Editing a minibinder against a transposase family protein

The binder covered a patch of helices and loops on a transposase family protein, where leucines, isoleucines and aromatic rings lay among charged side chains. All structures and binding outcomes described here were computed, not measured.

Target sequence: MINNVERIKKLKEENYQKIFGIKKNTFDKMLKLLNESYRIEHLRGGHPPKLSVLDRLVIMLSYYRDYRTMENIAFEYGVAKSTICECVKWVENILIKSEEFSLPKKGNLSGTLR

Starting binder: NKLKKMREEIIEYYRELKEEEELSEKAKKLIDEAIELIKKGDIEGYKEVVREIVKEEKDNAEFFERIIIGRLSGARYMEKLKEEEEKQ

This is the structural model for those sequences.
């Protein structure tokens, strides 16, 4: 079983670009947004998820950056392919709806770091 | 009509990326290819070309963060396009 919590604890900030293709600051912003959205969706409780919010973000970045098959990712995480598909869609929908990562209005690019 | 607007917004976003980022000439050509595949509604081709753009600019962290927005929007457009085709 992959344990992304332990992997992130060991990952130096400078290596986020090599591993995920994004800076740590951007990764943390995404994770914060996803965690808040998850918390709101589950204010009234619910079953513990098979894939944590951190897992879902790592999966989405892996799918986008490396273009790995969902079957390959599903095998690695020990879940059904449909679970990976739902995971990617969940992350996509949240990121697109956020002003930080949505298509910017003309002449204004959001989500950019200098 | 709504789909046309989504498509044109995504295309304009990619054109702005090409002009505003310091990209290799190969990356710029790949962005033009992605735009044409969006116009065709070619989901598989689009995914392949965006992967090549990412590989070409692998050391450009700021660009990858912006290309993610493009990929997300294109994926949403392609899903909606497929849904409309299934209603016919």

The 88-residue binder met this surface mainly through its fourth helix, with further contacts from the first and third. Each design was compared with the parent sequence, meaning the best design up to that point.

The first design carried R51Q, in the binder's third helix, where the arginine lay against target Y67. It came out as probably indistinguishable from the parent sequence in predicted binding, and was not kept. Glutamine still rested on Y67, suggesting that this contact did not need a positive charge.

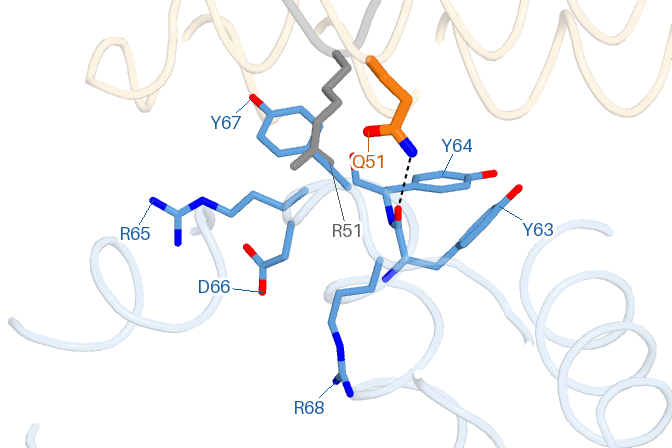
R51Q near target Y63, Y67 and R68, with the old side chain in gray, the new one in orange and target residues in blue. Only one of the repeated predictions is pictured each time, with dashes for its possible hydrogen bonds; some don't hold up in repeat predictions, and the text doesn't count them.

L72M changed a fourth-helix leucine that touched target Y64, E92, L95 and I96. With this edit, the binder was predicted to bind about as well as before, and leucine stayed. Methionine kept L95 and I96 and exchanged the other contacts for target F101, while binder R51 gained a hydrogen bond to the backbone of target R68. One flexible nonpolar side chain could apparently stand in for another here.

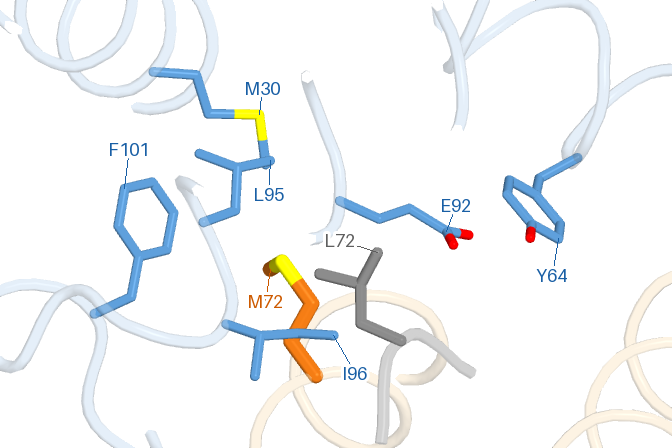
L72M among target Y64, E92, L95, I96 and F101.

L72D put aspartate in place of the same leucine, beside target E92, L95 and I96. The predicted outcome was a loss of binding, and the edit was dropped. No reliable pose emerged, so new contacts could not be read. Burying a negative charge against nonpolar residues, close to a glutamate, was probably costly.

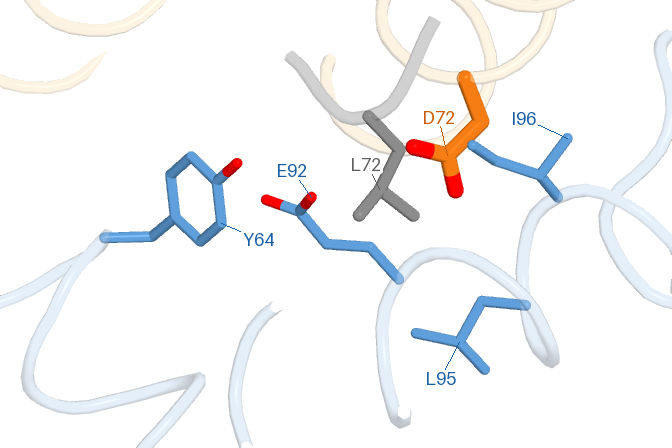
L72D with target Y64, E92, L95 and I96.

R7K/E62G changed binder R7, in the first helix, and E62, in the loop before the fourth. Neither had a consistent contact with the target. In sum, the prediction was an improvement, and this design became the parent sequence. K7 stayed off the target, G62 grazed target Q17, and binder F64 gained contact with target L61. Glycine may have let the loop seat the helix better, but the edits were never separated, so neither could be credited.

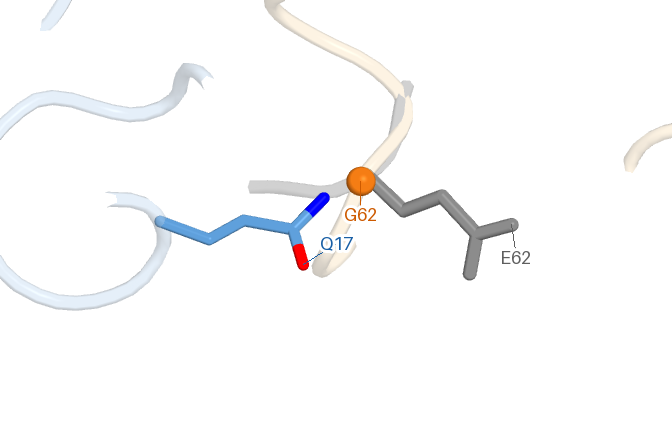
E62G near target Q17, with the old binder laid onto the new pose.

E65W/A75N altered the binder's fourth helix. E65 had lain against target I22 and T26, hydrogen bonding to T26 and the backbone of K23, while A75 touched target I96. The pair was flagged as probably far looser than the parent sequence in modelled binding, and was discarded. Tryptophan reached target I22, M30, M60, L95 and F101 but made neither hydrogen bond, N75 lost steady contact, and the pose shifted. The new nonpolar contacts apparently did not repay what was lost, although either edit could have been responsible.

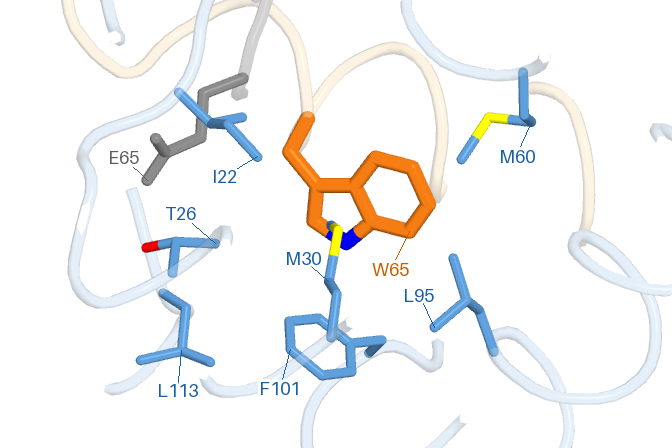
E65W among target I22, T26, M30, M60, L95 and F101.

F64W enlarged a ring near the start of the binder's fourth helix, which had nestled among target G21, I22, L61, Y64 and R65. This binder ended up binding worse in the prediction, so phenylalanine stayed. Tryptophan retained only G21 and R65, and binder R71 lost its hydrogen bond to target Y64 and its salt bridge with target E92. The larger ring probably could not settle into the same space.

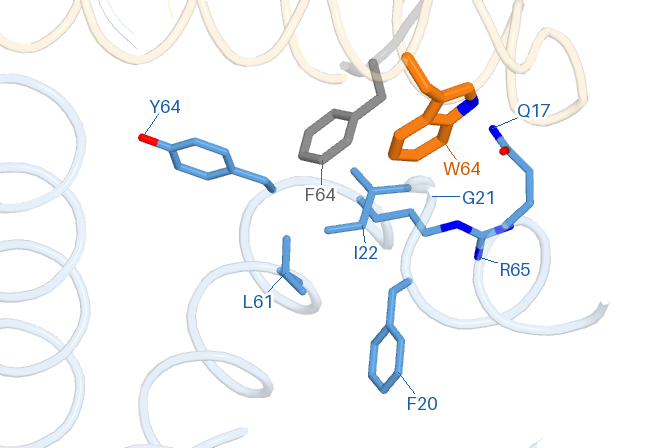
F64W with target G21, I22, L61, Y64 and R65.

R51K/R76Q replaced two binder arginines. In the current parent sequence, R51 lay against target Y63, Y64 and Y67 and hydrogen bonded to the Y63 backbone. R76, in the fourth helix, rested on target I96 and bonded to the backbones of I96 and S98. The computed outcome was a loss of binding, and neither edit was kept. The pose moved, K51 only brushed Y67, and Q76 touched I96 without the hydrogen bonds. The earlier tolerance of R51Q pointed toward position 76, but that design had a different parent sequence and a different replacement, so the cause remained open.

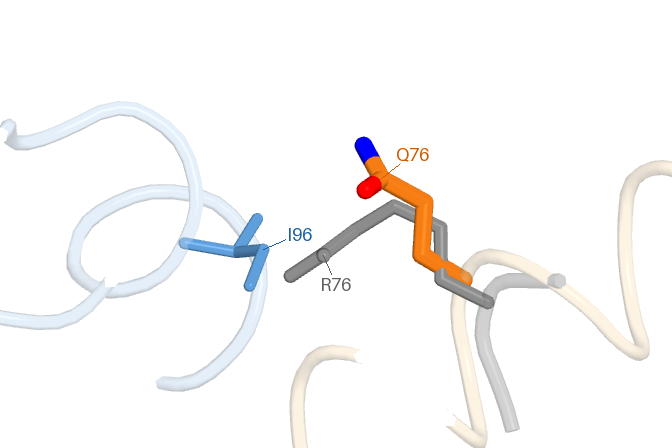
R76Q beside target I96, with the old binder laid onto the new pose.

E65T shortened the binder glutamate that bonded to target T26 and the K23 backbone. The prediction amounted to a setback, and the edit was dropped. Threonine touched target L113 instead, with neither hydrogen bond, and a new salt bridge from binder E21 to target R114 did not make up the difference. Threonine was probably too short to reach the glutamate's partners.

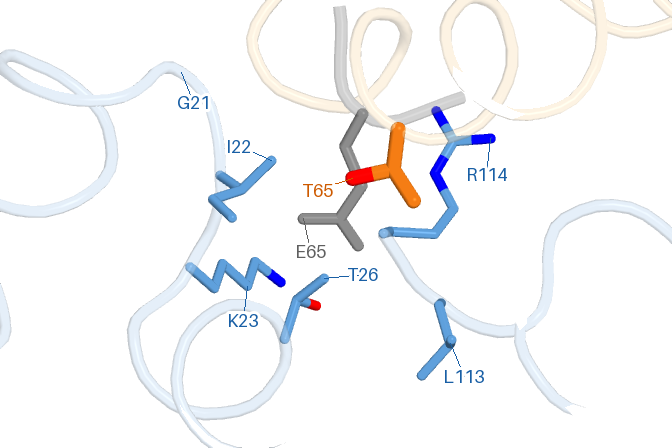
E65T with target I22, K23, T26 and L113.

F64E/E65I changed both the binder ring that sat by target I22 and L61 and the neighboring glutamate that bonded to target K23 and T26. Binding was predicted to be far looser than for the parent sequence, and the pair was discarded. The complex had no trustworthy pose. Putting charge at a nonpolar site and removing a hydrogen bond acceptor next door could each have contributed.

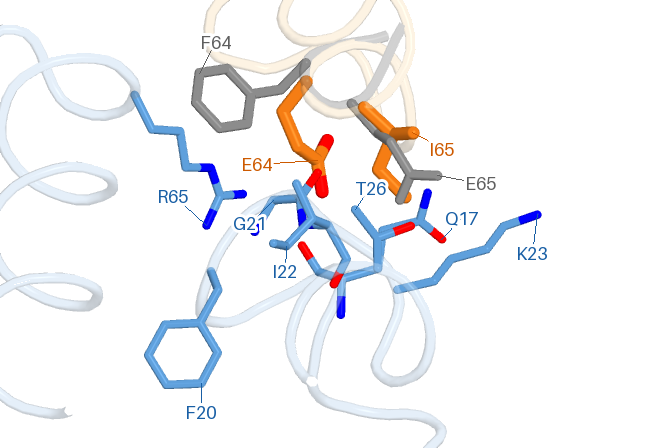
F64E/E65I near target G21, I22, K23, T26 and R65, with the variant laid onto the earlier design's pose.

F64R placed arginine where the binder's ring had contacted target G21, I22, L61, Y64 and R65. As modelled, the binder ended up binding far worse, and the edit was not kept. Arginine touched G21 and hydrogen bonded to the backbone of target Q17, but gave up the other packing and brought its positive charge close to target R65. Lost nonpolar contact and charge repulsion were the likely reasons.

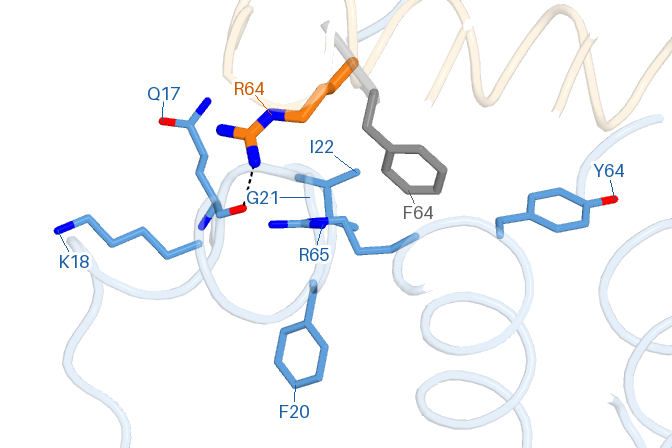
F64R with target Q17, G21, I22, Y64 and R65.

E9K/F64R combined that replacement of the ring with an edit in the binder's first helix, where E9 skimmed target L103 and P104. The predicted outcome was a large loss of binding, leaving the parent sequence unchanged. K9 rested on L103 in a shifted pose, while R64 again bonded to the Q17 backbone and sat near target R65. F64R alone had been enough for a large predicted loss, and E9K did not rescue it.

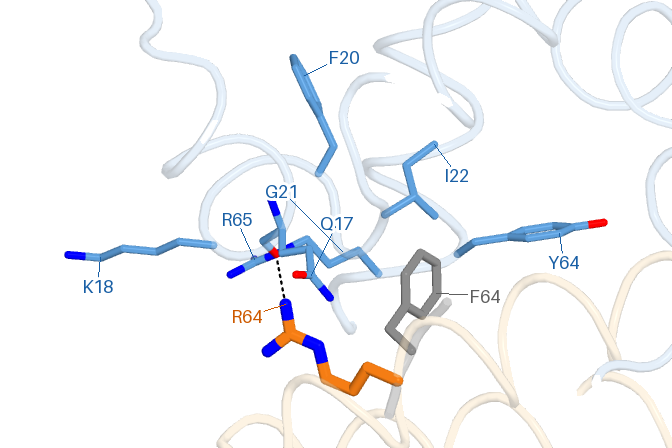
F64R, from the E9K/F64R design, with target Q17, G21, I22 and R65.

G70Q added a side chain in the binder's fourth helix, where glycine had made no regular target contact. The predicted result was a large setback, so glycine stayed. Glutamine reached target L103, but binder E65 lost its hydrogen bond to the target K23 backbone. The added bulk may have crowded the helix, although these small contact changes did not fully explain so large an effect.

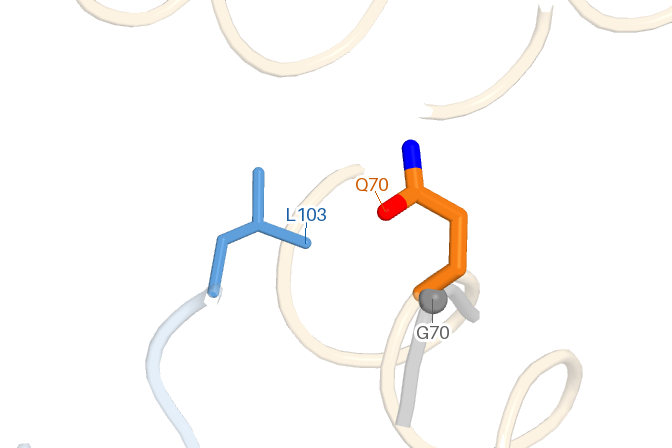
G70Q beside target L103.

L72P introduced proline at the binder leucine that now lay against target L95 and I96. It was flagged as probably far looser than the parent sequence in predicted binding, and was dropped. No dependable pose was found. Proline lacks the backbone hydrogen that a helix needs, so it probably distorted the main binding helix as well as removing leucine's reach.

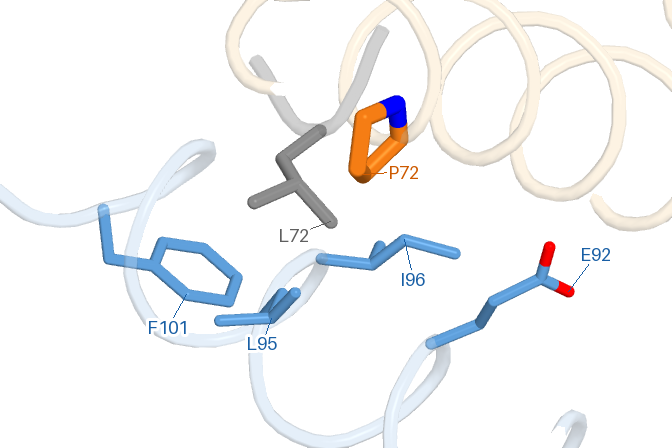
L72P with target E92, L95, I96 and F101.

Y13L replaced a tyrosine in the binder's first helix that rested on target L103. This binder was expected to bind worse, and tyrosine stayed. Leucine touched both L103 and target P104, so the contacts offered no clear explanation. The broad ring may have covered this loop better or helped support the binder's fold.

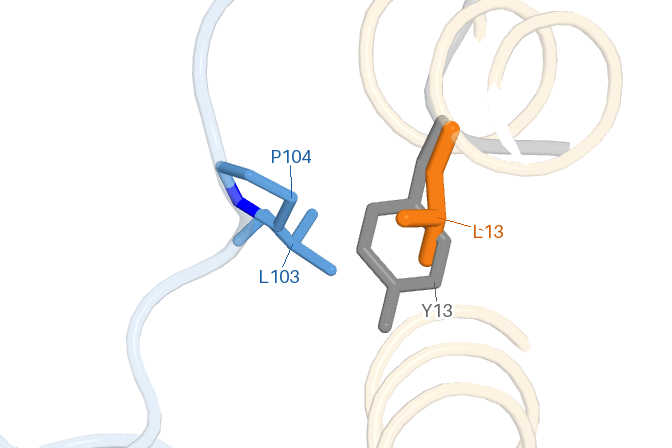
Y13L near target L103 and P104, with the old binder laid onto the new pose.

E65N put a shorter, neutral amide in place of the binder glutamate that bonded to target T26 and the K23 backbone. The modelled outcome was a loss of binding, and the edit was discarded. Asparagine kept contact with target I22 but formed neither hydrogen bond. As with threonine, polarity alone seemed insufficient without glutamate's length and charge.

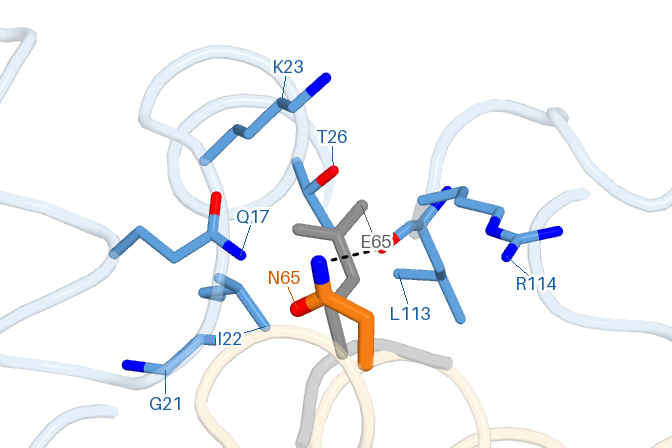
E65N with target I22, K23 and T26.

R71M changed an arginine in the binder's fourth helix that lay against target Y64, hydrogen bonded to it and formed a salt bridge with target E92. The prediction was a large improvement, and this design became the parent sequence. Methionine kept only the packing on Y64, but the binder's third helix gained contacts: K47 met target E92, E48 hydrogen bonded to target Y67, and V50 rested on target Y64. A slimmer, uncharged side chain probably suited the tyrosine ring and let that helix approach. With K47 now forming a salt bridge to E92, the target's charge still had a partner.

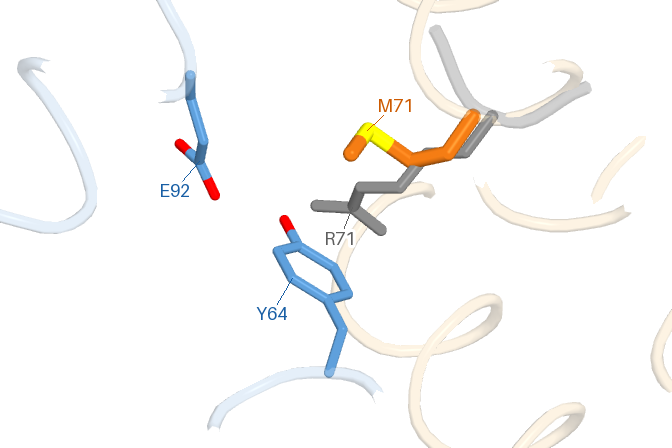
R71M with target Y64 and E92.

The best design overall carried R7K/E62G/R71M. It was predicted to bind far better than the starting binder, with a confidently modelled interface.

Final binder: NKLKKMKEEIIEYYRELKEEEELSEKAKKLIDEAIELIKKGDIEGYKEVVREIVKEEKDNAGFFERIIIGMLSGARYMEKLKEEEEKQ

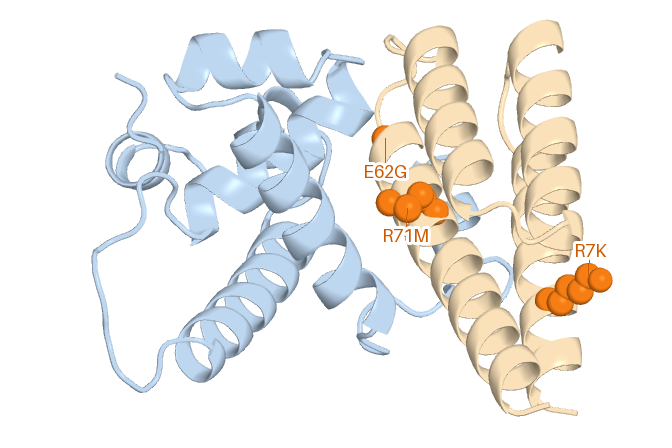
The whole final complex, with the target in pale blue, the binder in pale orange and side chains that differ from the start as orange spheres.

Against this target, the predictions favored a fourth helix with well-fitted nonpolar side chains: phenylalanine at binder position 64 by target I22 and L61, methionine at 71 on target Y64, and leucine or methionine at 72 against target L95 and I96. They also favored glutamate at 65, bonding to target T26 and the K23 backbone, along with glycine at 70 and tyrosine at 13. Binder R51 and R76 added hydrogen bonds to the target's backbone, though their separate worth was unsettled, as was that of K7 and G62. The predictions disfavored arginine or a larger ring at 64, shorter polar residues at 65, added bulk at 70, and aspartate or proline at 72.